Side-chain edits in a minibinder against the RRM domain of mouse G-rich sequence factor 1

The starting design is a 90-residue minibinder that lays its fourth strand along a strand of its target, the RRM domain of mouse G-rich sequence factor 1.

Target sequence: HFVHMRGLPFQANAQDIINFFAPLKPVRITMEYSSSGKATGEADVHFDTHEDAVAAMLKDRSHVQHRYIELFLNSCPKGK

Starting design: SRVLRARVRAGGLSMRMYAQPRRTADGGWWLRMLTIVTSKKGNARIFIEYDAASSEADAYAIAEREMREARRSPYAAMRGVMRRWLDENQ

The two are predicted to dock like this:
Amino acid sequence: HFVHMRGLPFQANAQDIINFFAPLKPVRITMEYSSSGKATGEADVHFDTHEDAVAAMLKDRSHVQHRYIELFLNSCPKGK
Amino acid sequence: SRVLRARVRAGGLSMRMYAQPRRTADGGWWLRMLTIVTSKKGNARIFIEYDAASSEADAYAIAEREMREARRSPYAAMRGVMRRWLDENQ
Repeated sequence: HFVHMRGLPFQANAQDIINFFAPLKPVRITMEYSSSGKATGEADVHFDTHEDAVAAMLKDRSHVQHRYIELFLNSCPKGK
Repeated sequence: SRVLRARVRAGGLSMRMYAQPRRTADGGWWLRMLTIVTSKKGNARIFIEYDAASSEADAYAIAEREMREARRSPYAAMRGVMRRWLDENQ
């Protein structure tokens, strides 16, 4: 059960993502970086339950450091 | 503080994994996994993954299991890290 994030500031770290979803607690955070080591601004955030992932979607269009964050729910029973 | 290391290859891709337990501010544990996937041309994708763990020993156990699974099924492990990229064969 995970939510995909786009639009993160390039300096964002895992703690910024944890803070963004508080009080929900991610169980896995995967951050992508380019070959040069720069953040792509995308991350996957996994939660224990589908209900937590749905609750996380309430944060859609919230801000991290003055940037709008887009969230996409990827809690499909088929596991893609 | 020990860093676990593994390397696997599949389909012209190479994956290196570096895993280390990290403490959280509230006294819990994360497994921090750095994963570098490199193509034949040398292009790389870099991922940092944090998995929740109940203890330092649990974090090491998670890392060992993930590395063992990656050695058994390298393409599946790379797909799991690179989510849609490998699935869509882009």

Binder residues I46, I48, Y50 and A52 form backbone hydrogen bonds with target Y33, M31, I29 and V27, respectively. Salt bridges join binder R45 to target E32, and binder E49 and D51 to target R28. All structures and outcomes here are computed, with no binding measurements behind them. Each mutant is compared with its parent, the best design so far, and edits always name binder residues.

Y50F removes the hydroxyl from a ring that rests against target A14. Its predicted effect on binding is neutral. F50 keeps that contact and the backbone bond to target I29, so the hydroxyl seems dispensable. The parent stays, as it does after any tie.

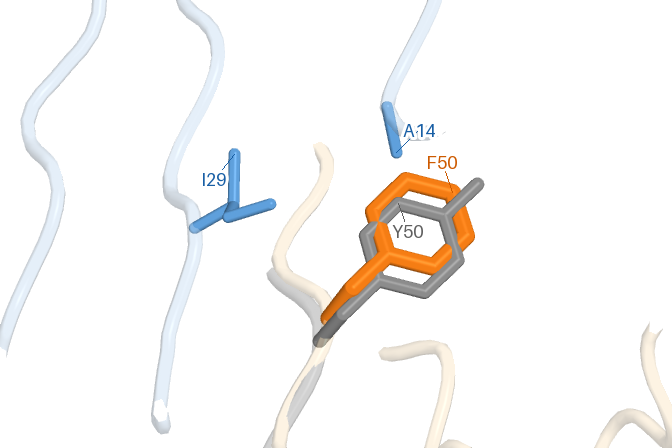
Y50F beside target A14 and I29, with the old side chain gray, the new one orange and target residues blue. Dashes in these pictures mark polar contacts in a single prediction; some don't hold up in repeat predictions, and the text doesn't count them.

A25K+I48V alters a loop residue with no steady target contact and shortens a strand residue lying against target Y33. The mutant shows no predicted gain or loss. K25 finds no lasting partner, while V48, still branched and nonpolar, preserves the contacts with target M31 and Y33.

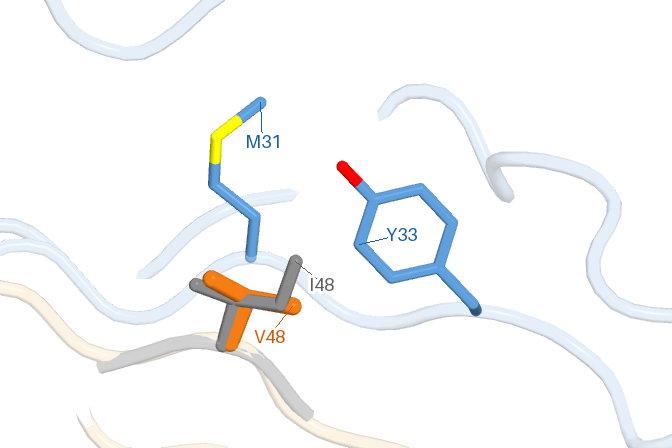
I48V with target M31 and Y33.

I48T puts a hydroxyl into the same contact with target Y33. The modelled complex appears less stable than the parent's, and the edit is dropped. No reliable pose emerges. Since threonine is close in shape to the tolerated valine, polarity is the likely problem.

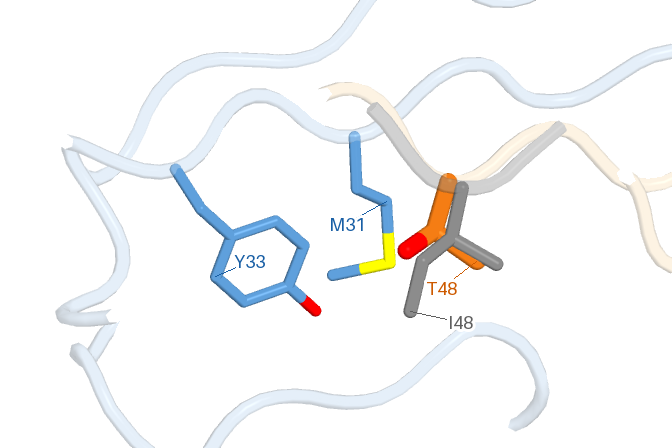
I48T with target M31 and Y33.

R45S+E49D removes the charge paired with target E32 and shortens the acid that reaches target R28 and T30. Predicted affinity falls, and the binder cannot be placed with confidence. Weakened salt bridges are a plausible cause, though this mutant cannot separate the edits.

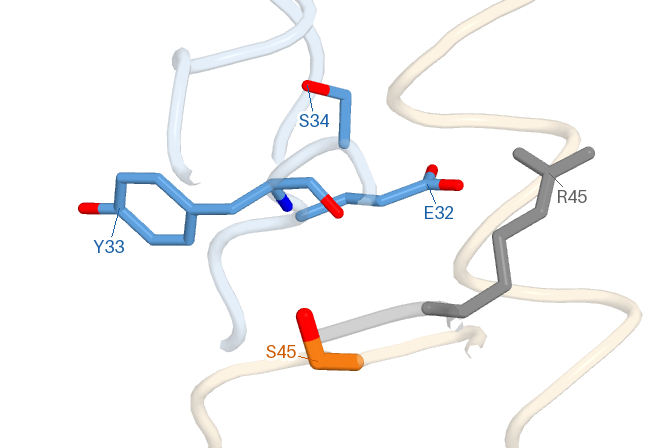
R45S laid onto the parent's pose, with target E32, Y33 and S34.

I46G deletes a side chain that leans on target Y33. The binder's computed hold loosens, leaving no dependable pose. Glycine offers no side chain for packing and makes a strand more flexible, so the backbone pairing may suffer too.

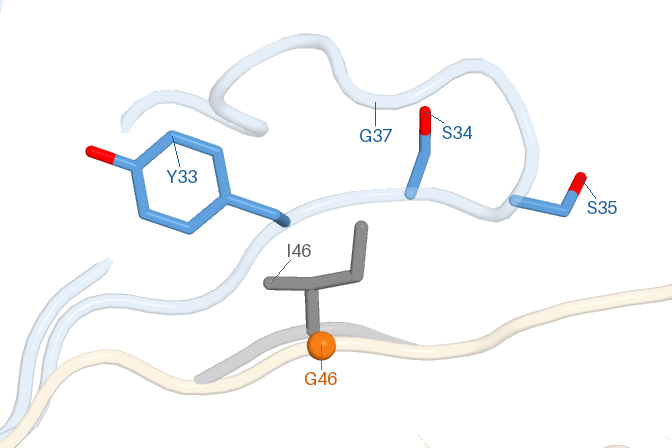
I46G with target Y33, S34, S35 and G37.

A52G removes the methyl group that touches target V27 at the other end of the paired strand. This is predicted to be a poorer binder than the parent. Its placement is uncertain, but alanine probably supplies both a small nonpolar contact and useful backbone restraint.

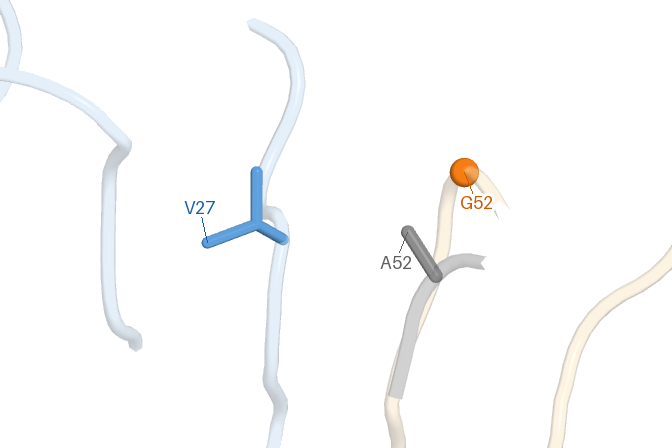
A52G laid onto the parent's pose, with target V27.

F47H exchanges the ring lying across target T30 and E32 for a smaller, more polar one. The effect on predicted binding is neutral. H47 touches both residues, suggesting that this site tolerates polarity. Binder R84 gains salt bridges to target E32 and D44, without a net benefit.

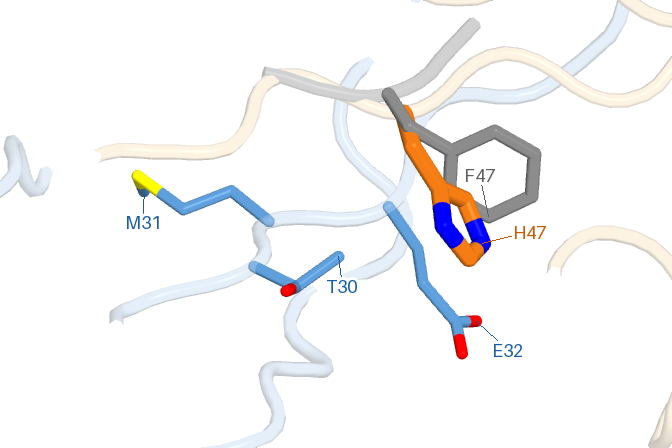
F47H with target T30, M31 and E32.

A44L+Y50R enlarges a strand residue that grazes target S35 and replaces the ring on target A14 with a charged chain. The mutant is expected to bind worse and is discarded. It has no well-defined pose. Arginine may suit the nonpolar contact poorly, although the leucine could also contribute.

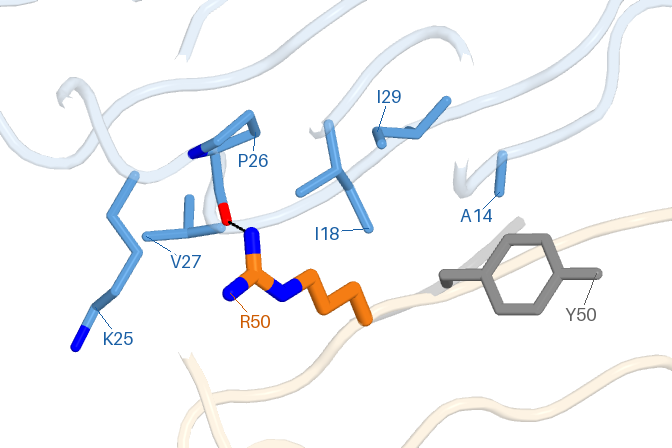
Y50R with target A14, I18, K25, P26, V27 and I29.

R45K+I48V makes conservative changes opposite target E32 and Y33. The modelled complex appears as stable as the parent's. K45 maintains the salt bridge, and V48 retains its packing and backbone bond. Either positive side chain seems to serve at position 45.

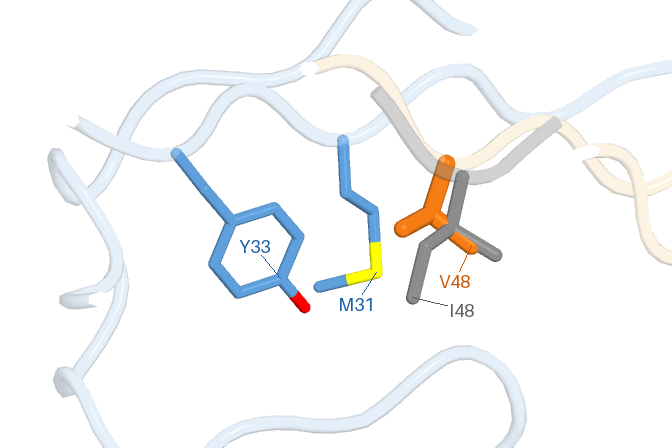
I48V in the R45K+I48V mutant, with target M31 and Y33.

W30Y+I46Y shrinks the third-strand ring that meets target helix residue I18 and introduces a ring opposite target Y33. Predicted affinity drops, and no trustworthy pose remains. Binder Y30 may cover too little surface, or Y46 may crowd its site; neither edit is tested alone.

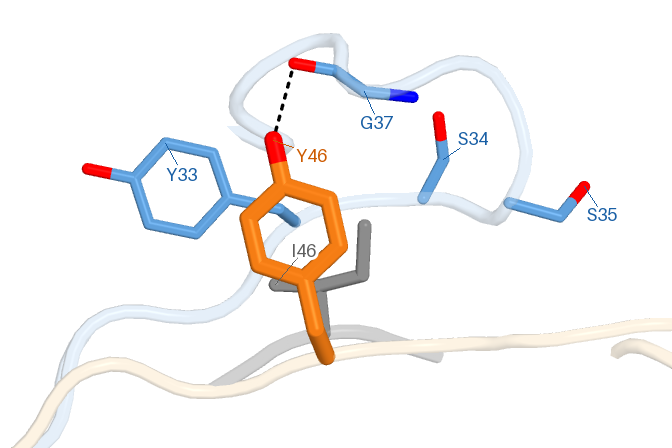
I46Y with target Y33, S34, S35 and G37.

F47V replaces the ring over target T30 and E32 with a short branched group. The computed hold is neither tighter nor looser. V47 only brushes target T30 and M31, while binder R84 settles against target E32. Together with F47H, this suggests that the phenyl ring contributes little.

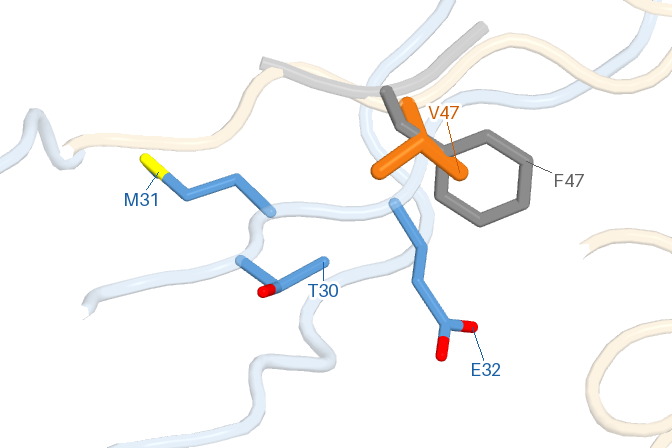
F47V with target T30, M31 and E32.

R45A changes only the partner of target E32. The prediction is a poorer binder than the parent, with no reliable placement. Lysine is tolerated here, whereas alanine and the serine-containing mutant are not, so the positive charge probably matters.

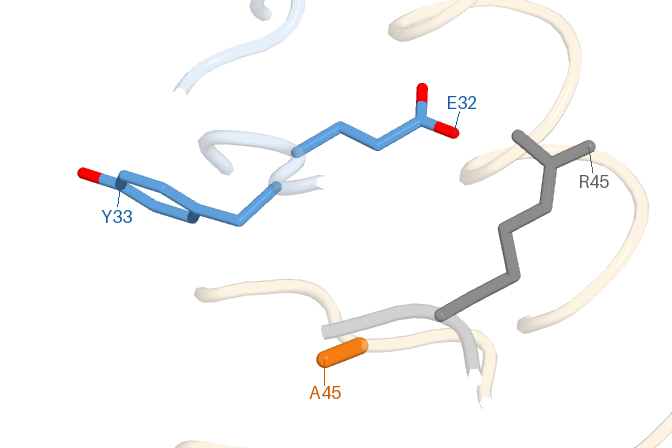
R45A laid onto the parent's pose, with target E32 and Y33.

A44N+Y50Q puts amides in place of the methyl near target S35 and the ring on target A14. The predicted effect on binding is detrimental, and the pose is unresolved. Both mutants lacking a ring at position 50 fare worse, consistent with a need for nonpolar packing, but both also alter position 44.

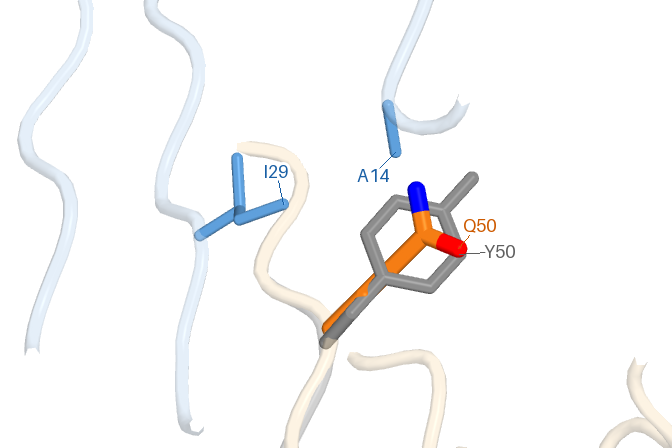
Y50Q with target A14 and I29.

V81A trims a residue in the binder's second helix that makes no steady target contact. This mutant is predicted to bind far better and becomes the parent. The A81 backbone now hydrogen bonds to target D44, binder R84 forms a salt bridge with the same acid, and binder R45 lies against target E32. The smaller side chain may let the helix sit closer to the target's sheet, and alanine also favors helices more than valine does.

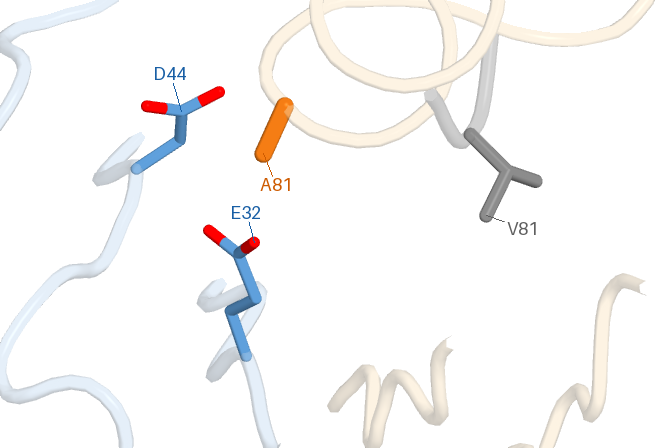
V81A with target E32 and D44, the old binder laid onto the new pose.

A44S adds a hydroxyl to the residue skimming target S35. The modelled complex appears as stable as the parent's, and the edit is not kept. S44 still makes only glancing contact, which may explain the tie. A salt bridge from binder E66 to target R28 disappears at no evident cost.

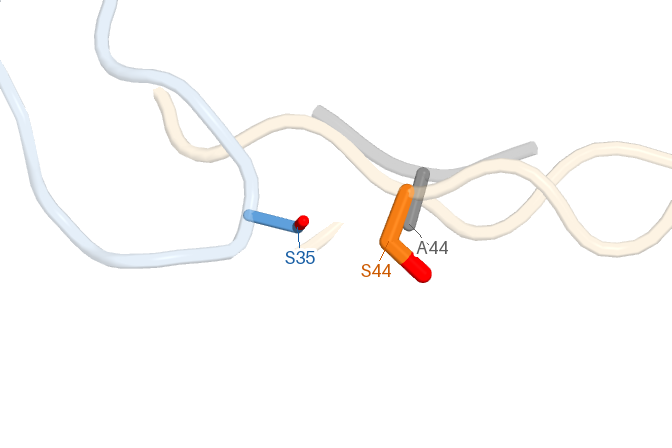
A44S with target S35.

T24D places an acid at a second-strand position with no persistent target contact. Predicted affinity rises, and the edit joins V81A in the parent. D24 only just reaches target Q15 and I18, but binder A25 now rests against Q15 and bonds to it through the backbone, while binder W30 gains contact with target P26. The benefit may therefore come from repositioning the adjoining loop. It comes despite lost contacts from binder F47, E66 and A81 to target T30, R28 and D44, respectively.

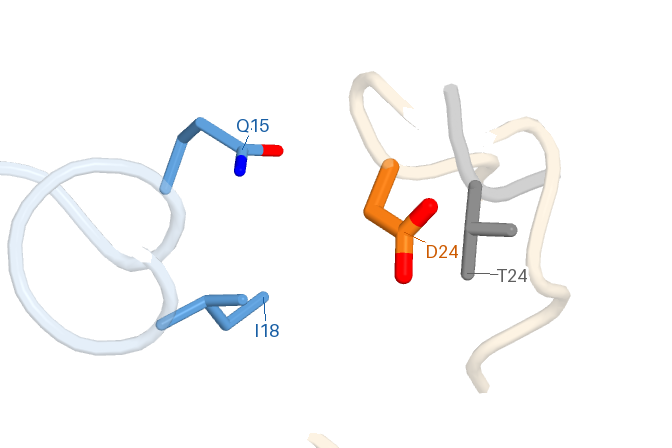
T24D with target Q15 and I18.

A44E+E49I lengthens the residue near target S35 and replaces an acid that forms a salt bridge with target R28 and a hydrogen bond with target T30. The computed hold tightens, and both edits pass into the parent. E44 makes fuller contact with S35, and I49 lies against R28 and T30. Binder D51 stops packing against R28 but keeps its salt bridge, binder E66 regains its own, and binder R84 touches target C76. Isoleucine suits a strand and may cover the arginine's carbon chain while other acids balance its charge, but neither edit can be credited alone.

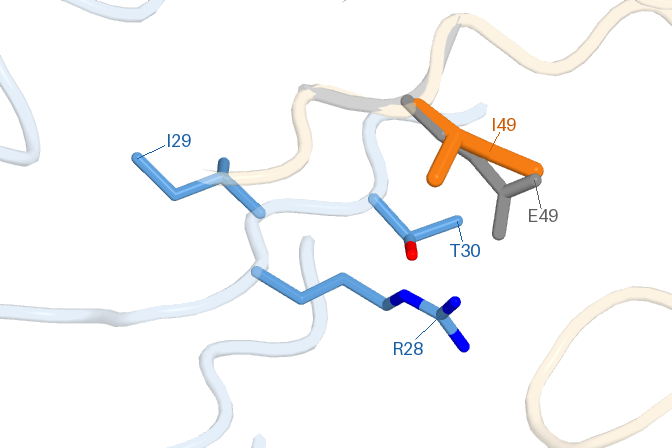
E49I with target R28, I29 and T30.

R84Y+W85I changes neighbors in the second helix: the arginine pairs with target D44 and touches target C76, and the tryptophan grazes target E32. The mutant is predicted to be a far poorer binder than the parent and is rejected. Y84 still meets C76 but cannot form the salt bridge, and I85 has no steady contact. Binder E44 and R45 lose their packing against target S35 and E32. Binder W30 gains contact with target I29, and binder R79 no longer sits near the like-charged target R28, yet these do not compensate. The lost charge pair is a likely cause, though removing the bulky tryptophan could also shift the helix.

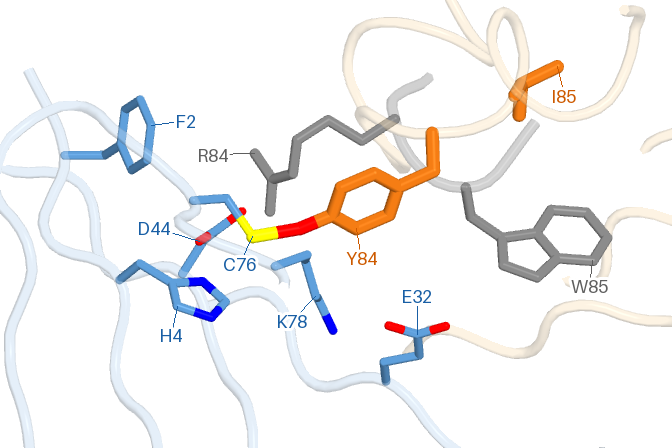
R84Y+W85I with target F2, H4, E32, D44, C76 and K78.

The best design of the series carries T24D+A44E+E49I+V81A and is predicted to bind far better than the start.

Final design: SRVLRARVRAGGLSMRMYAQPRRDADGGWWLRMLTIVTSKKGNERIFIIYDAASSEADAYAIAEREMREARRSPYAAMRGAMRRWLDENQ

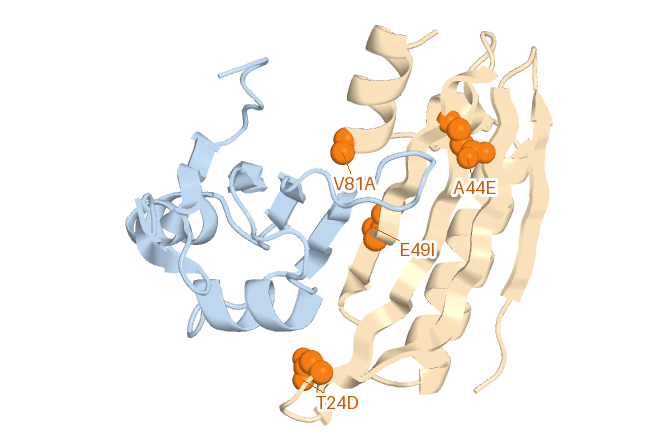
The whole final complex, with the target pale blue, the binder pale orange and side chains that differ from the start as orange spheres.

The predictions favor a binder whose strand pairs with the target from V27 to Y33 and covers that pairing with nonpolar side chains: isoleucine at 46, isoleucine or valine at 48, probably an aromatic ring at 50, and alanine at 52. Around the strand they favor a positive residue at 45 for target E32, acids near target R28, and probably arginine at 84 for target D44. Glutamate at 44 and isoleucine at 49 help as a pair, while position 47 is permissive.

Away from the strand, the predictions favor a small alanine at helix position 81 and aspartate at 24, with binder A25 and W30 meeting the target's helix. They argue against glycine in the paired strand, a polar side chain at 48 and loss of the charge at 45. Less certainly, because the edits come in pairs, they also argue against giving up the ring at 50, placing tyrosines at both 30 and 46, or replacing R84 and W85 together.